Reshaping a minibinder against a Bacillus CdiI immunity protein

The surface this binder covers is mostly helical and rich in acidic side chains, with a cluster of phenylalanines among them and a few polar loops alongside. It belongs to a CdiI immunity protein domain-containing protein from Bacillus, and the 64-residue minibinder meets it mainly through its first helix.

Target sequence: MYDNYDILEELCDFLDGTFHQDMGSPKQALEDFIAESSKECLVFTIKFCEEFLNSEISDQKKESFIKSNSEIYFPALGLTPIQWLKRVITQIKEAI

Starting binder: DFSKEEQFRYVVERLHRLFKKDVLKDVRIAKEKGLSEEQLKKNIQKDYKRFVYDVLYYYKKLFQ

Computed backbone of the complex, before any changes:
């Protein structure tokens, strides 16, 4: 991975670039991301998502960050933002 | 532990997704506001110029 990356910047770009206002649905957006991305991109995406989840940031701030940088209505999914991101990571891992 | 080439590929893929998002947003706004085709073209061209600038920025950062 490139040596001096900002985890929050990478996660923001992933969320904003994938789960944006003009996506079809969160499910379709993730499927498209996986289908369109190189293996290197998928591996790095897993890496910074896991680093974010394992960071010392409070869960409240983690959930606020995910929520503010994506166009997802989490109550409709029946998941918290953190739970959803964990499922995103799992789905990306299954595609590798 | 990716090579510079692999890192650049990732960056281009990320920038391309952001460009696609911006184009879709431009189309939505054009429909909502009744913008002319000429205005939509200018807005997309602005997004593309930003994409090119960003790609060149990361090329320099990684290879120069």

All structures and binding outcomes here are computed, not measured. Each round alters the baseline, meaning the best design so far, and only an improvement is carried forward. Residues belong to the binder unless marked as the target's.

The first round sets L62Y against the starting baseline, and predicted binding is equivalent. Neither leucine nor tyrosine keeps a steady hold on the target from this spot on the second helix, which probably explains the indifference.

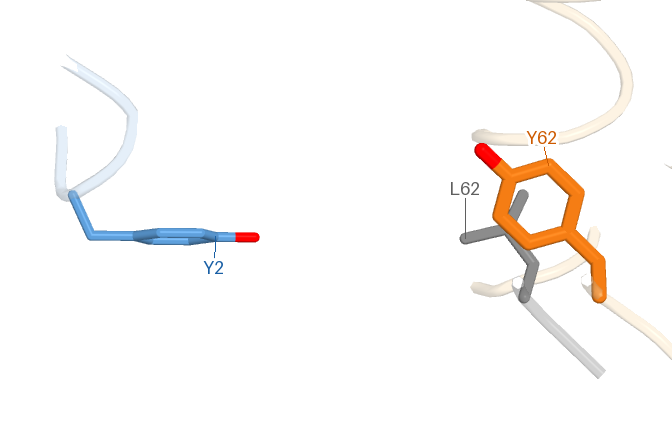
L62Y is shown with target Y2, with the old side chain in gray, the new one in orange and the target in blue. Only one of the repeated predictions is pictured each time, with dashes for its possible hydrogen bonds; a bond that most other predictions lack is treated as absent in the text.

Scoring places E13G, on the first helix, below the baseline in predicted binding. The glutamate hydrogen-bonds to both the side chain and backbone of target S38. Glycine gives up those bonds, and its flexibility may also loosen the helix.

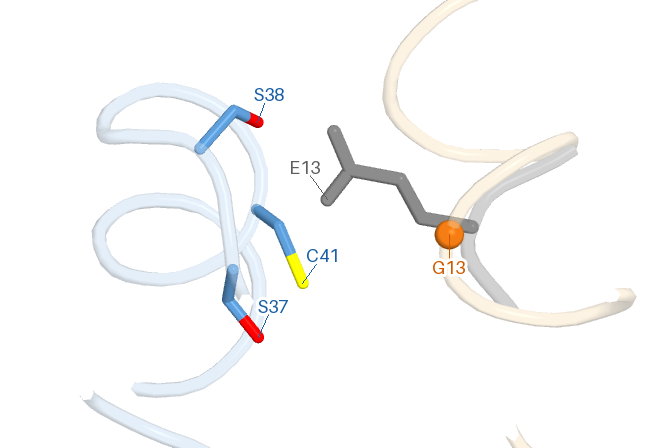
E13G is shown with target S37, S38 and C41.

Once E6Q is made, the binder is expected to grip about as tightly as the baseline. E6, early in the first helix, sits near the like charge of target E40. Glutamine removes that repulsion but only grazes E40, so relief and lost packing may cancel.

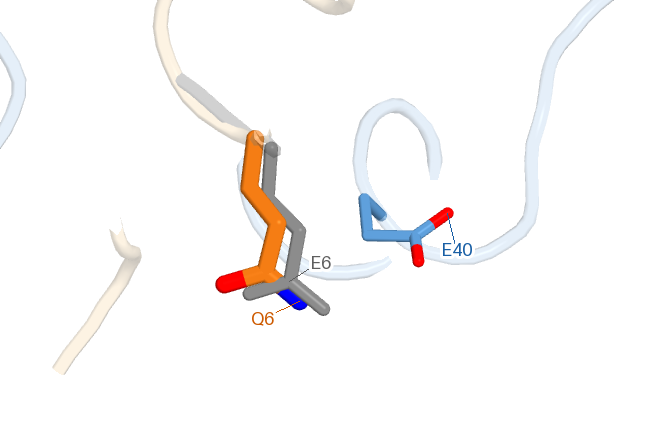
E6Q is shown with target E40.

R28W, compared with the baseline, is predicted to be far weaker. Far along the first helix, arginine hydrogen-bonds to target Q21 and forms a salt bridge with target D22. With tryptophan, no reliable binding arrangement emerges, suggesting that a bulky neutral ring cannot replace these polar links.

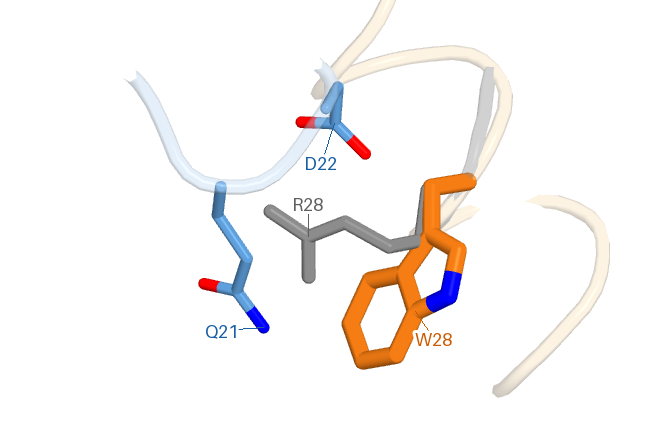
R28W is shown with target Q21 and D22.

Modelling puts R9Q with L24E far below the baseline. R9 had paired with target E40 and L24 had rested against target D22, but the variant cannot be placed with confidence. Both changes make the binder more negative against an acidic surface, though neither can be blamed alone.

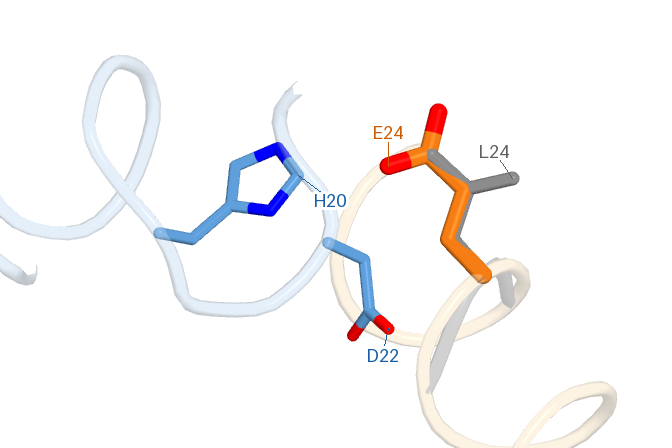
L24E is shown with target H20 and D22.

With F2M and R14A, the predicted grip is far looser than the baseline's. F2, in the opening loop, had touched target M1, E40 and V43, while R14 had bridged target E10 and D13. The variant's position is uncertain, and losing either the ring or the charge could be responsible.

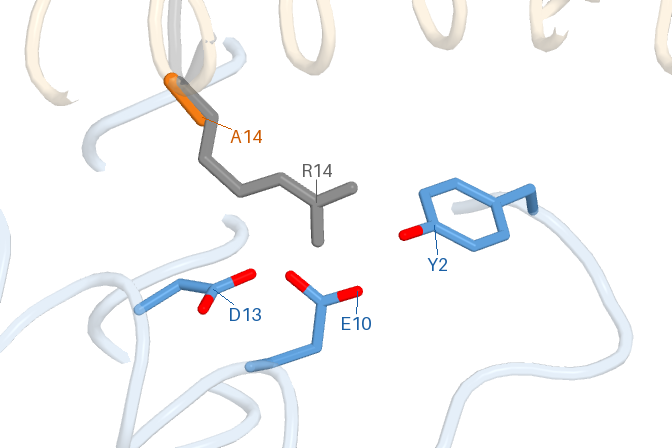
R14A is shown with target Y2, E10 and D13.

F2I with Y10Q, versus the baseline, is computed to be far weaker, with no convincing fit. Y10 had hydrogen-bonded to target E10 and lain against target C41 and F44. Removing two aromatic rings together plausibly leaves this nonpolar patch poorly covered.

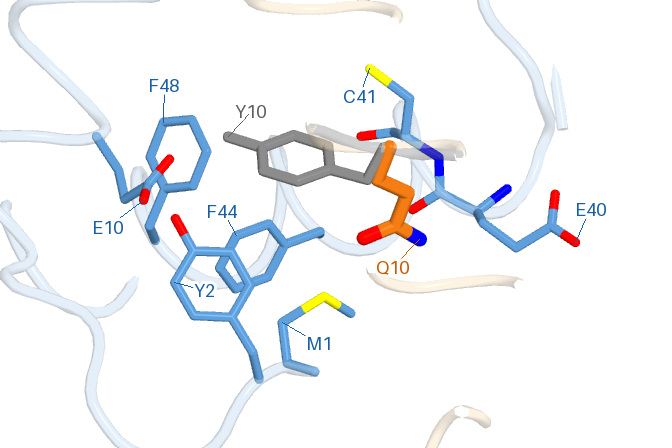
Y10Q is shown with target E10, C41, F44 and their neighbors.

Scoring leaves R9K with L18R level with the baseline in predicted binding. Lysine preserves the salt bridge to target E40. L18 only brushes target D13, D16 and G17, and arginine finds no lasting partner there, so its extra charge seems to go unused.

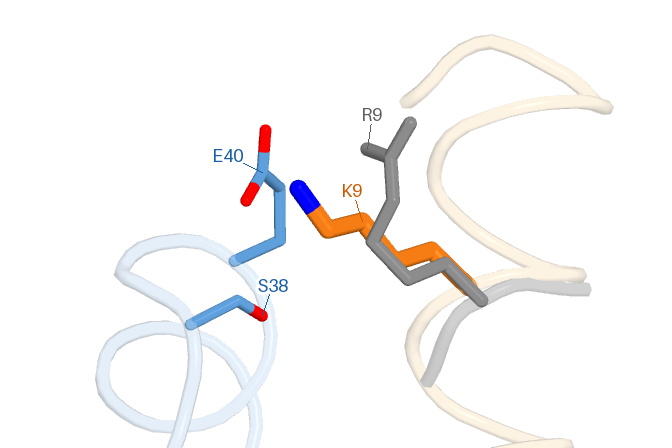
R9K is shown with target S38 and E40.

Once V11K is made, the binder is expected to grip more tightly than the baseline. On the first helix, valine's contact with target Y2 gives way to a salt bridge with target E10. R14 loses its own bridge to that residue but now meets target F14, while F2 and Y10 reach target F44 and F48, respectively. Both charge pairing and packing may contribute, and V11K joins the baseline.

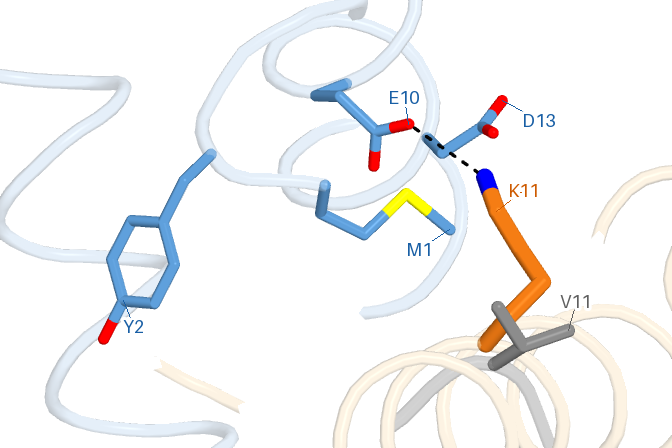
V11K is shown with target M1, Y2, E10 and D13.

L18R with R28E is far weaker than this baseline in the prediction, and has no dependable placement. L18 had leaned on target D13, but L18R was tolerated in an earlier pairing. Suspicion therefore falls on R28E, which puts an acid where arginine had paired with target D22.

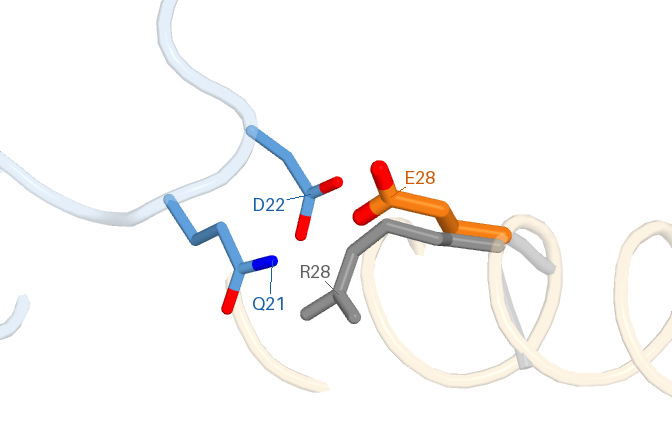
R28E is shown with target Q21 and D22.

Modelling ranks R14L with R28K far below the baseline, and the binder's position is again unresolved. R14 had contacted target D13 and F14 and hydrogen-bonded to target T45, a bond leucine cannot make. Lysine keeps the charge at 28 but has less reach and fewer hydrogen-bond donors. Either change could matter.

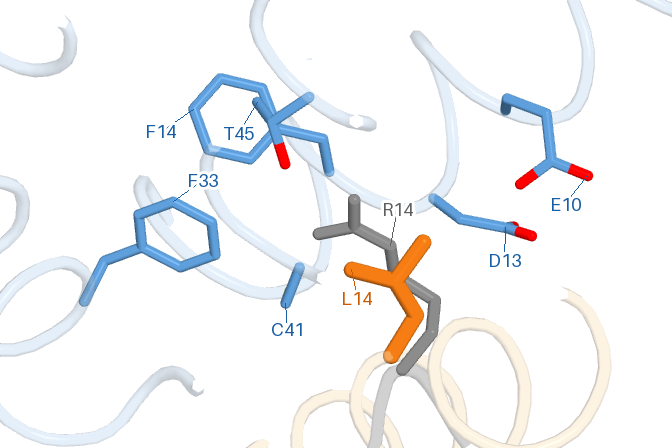
R14L is shown with target D13, F14, T45 and their neighbors.

After R28H, the binder is predicted to hold more loosely than the baseline. Histidine retains the hydrogen bond to target Q21 but loses the packing and the salt bridge to target D22. This loop appears to prefer a long, positive partner.

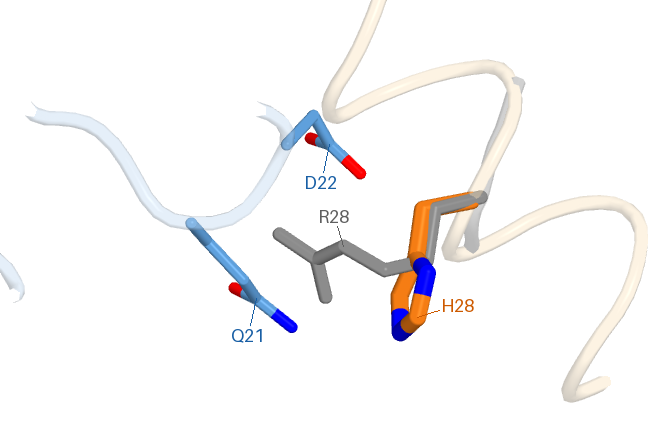
R28H is shown with target Q21 and D22.

R14T with R17M, against the baseline, comes out equivalent in predicted binding. In the middle of the first helix, threonine still touches target D13, and methionine keeps arginine's contact with target G17 and F33. Polar links to target E36, S37 and T45 disappear, and the contacts do not explain why that costs so little. Both arginines stay.

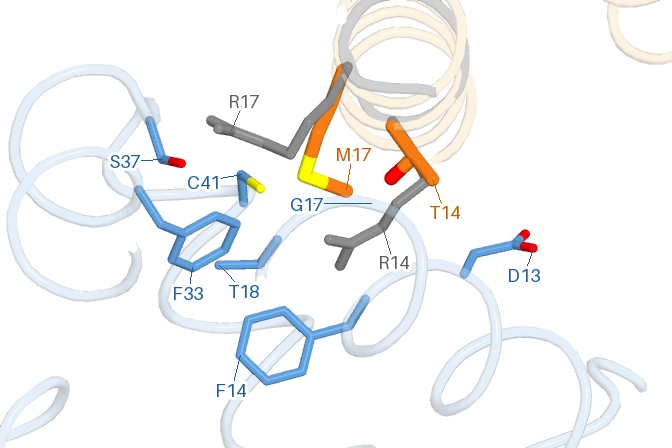
R14T and R17M are shown with target D13, F14, G17, F33 and their neighbors.

Scoring places Y10F with L18I above the baseline in predicted binding. Without its hydroxyl, the ring at 10 loses the hydrogen bond to target E10 and sits against target E40, C41 and F44. Isoleucine, like leucine, touches target D13. Elsewhere, R14 regains its bridge to target E10, and D1 pairs with target K47. A purely nonpolar ring may suit the patch better, but the credit cannot be divided, and both changes enter the baseline.

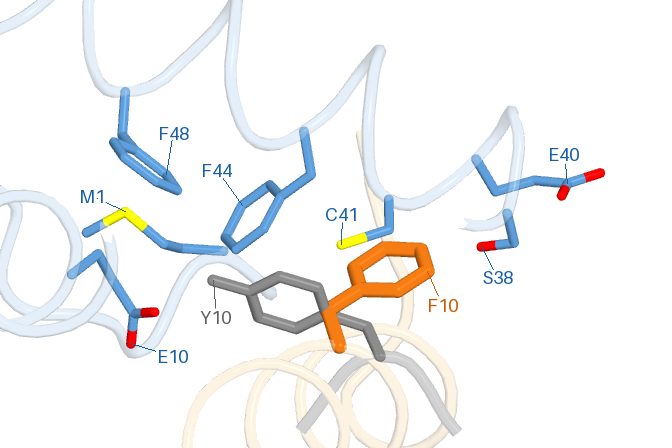
Y10F is shown with target E10, E40, C41, F44 and their neighbors.

Once K11E is made, the expected grip is far looser than the baseline's. Lysine had bridged target E10 and D13, whereas glutamate hydrogen-bonds to target Y2. The binder shifts and D1 parts from target K47, probably because the acidic pair repels the reversed charge.

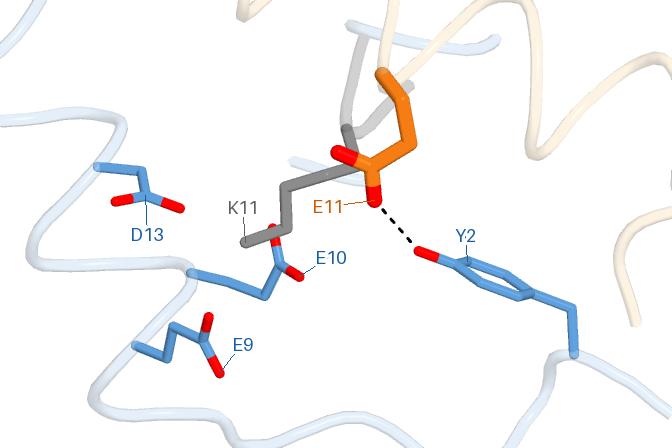
K11E is shown with target Y2, E9, E10 and D13.

R17I versus the baseline is predicted to be far weaker, with no trustworthy arrangement. Arginine had lain against target F33 and hydrogen-bonded to target S37. Since methionine was tolerated alongside R14T, isoleucine's short, branched shape is a likelier cause than lost charge alone.

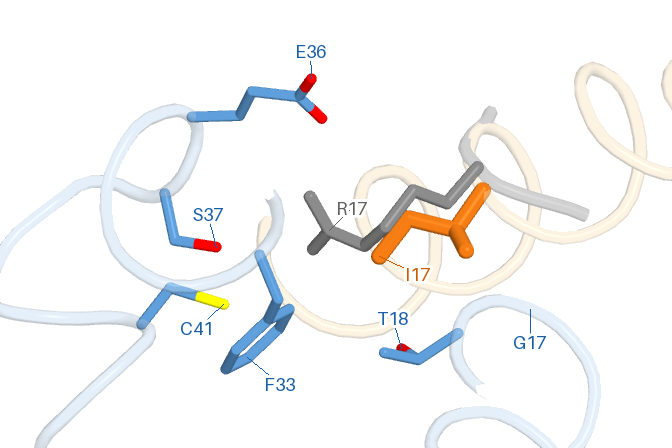
R17I is shown with target F33, E36, S37 and their neighbors.

Modelling puts R14E with I18L far below the baseline and cannot settle where the binder sits. I18L merely restores an earlier residue beside target D13. R14E is the likelier problem, as an acid replaces the arginine that paired with target E10 and touched target D13, F14, F44 and F48.

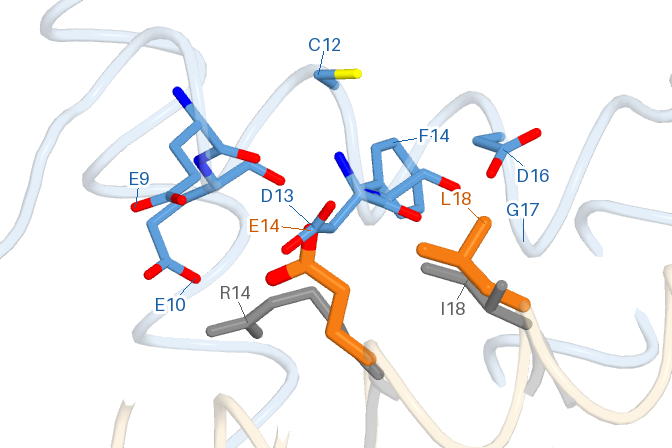
R14E and I18L are shown with target E10, D13, F14 and their neighbors.

With L62Y made on the current baseline, the binder is expected to grip more tightly. Leucine only skims target N4, while the larger tyrosine rests against it. This change made no difference in the first round, so the intervening changes may have brought the second helix within reach. L62Y is kept.

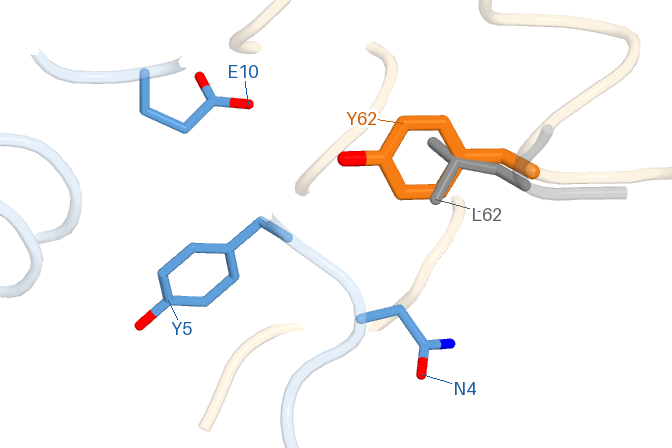
L62Y is shown with target N4, Y5 and E10.

F10W, compared with that baseline, is computed to be far weaker. Tryptophan still meets target C41 and F44 but trades target E40 for target Y2. D1 also loses its bridge to target K47, and E13 its contact with target C41, suggesting that the larger ring disturbs the surrounding fit.

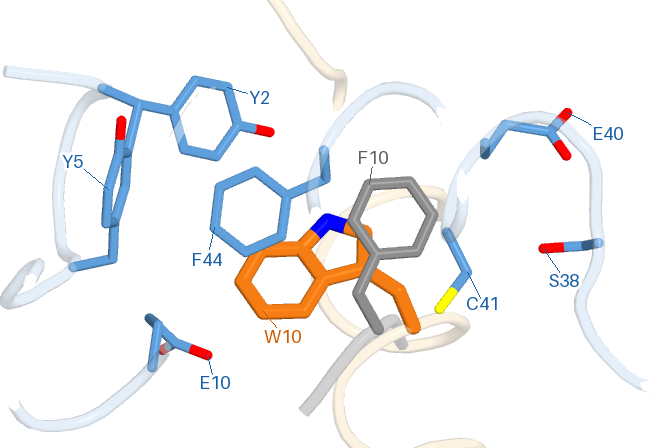
F10W is shown with target Y2, E40, C41, F44 and their neighbors.

The best design overall carries Y10F, V11K, L18I and L62Y. Its predicted binding is far better than the starting binder's, and its interface is modelled with confidence.

Final binder: DFSKEEQFRFKVERLHRIFKKDVLKDVRIAKEKGLSEEQLKKNIQKDYKRFVYDVLYYYKKYFQ

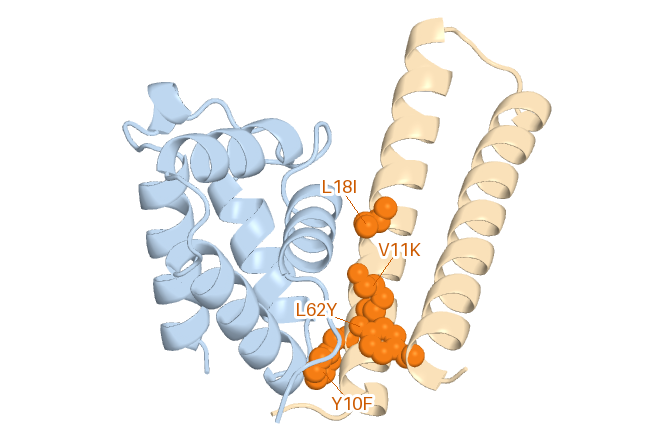
The final complex is shown with the target in pale blue, the binder in pale orange and the changed side chains as orange spheres.

Against this target, the predictions favor a helix whose positive side chains have specific acidic partners: K11 with target E10 and D13, R14 with target E10, and R28 with target D22. K20, K21 and K61 also form salt bridges, though no round tests them. A charge without a partner, as at 18, brings no evident gain.

Around target C41 and F44, they favor a medium-sized aromatic ring at 10, with F2 packed nearby. They also prefer a side chain at 13 that can hydrogen-bond to target S38, a long, flexible one at 17 over target F33 and, once the other changes are in place, tyrosine at 62 against target N4.

The changes to avoid are an acid at 11, tryptophan at 10, glycine at 13, isoleucine at 17, and tryptophan or histidine at 28. Acids at 14, 24 and 28 also look unfavorable, although that evidence comes only from paired changes.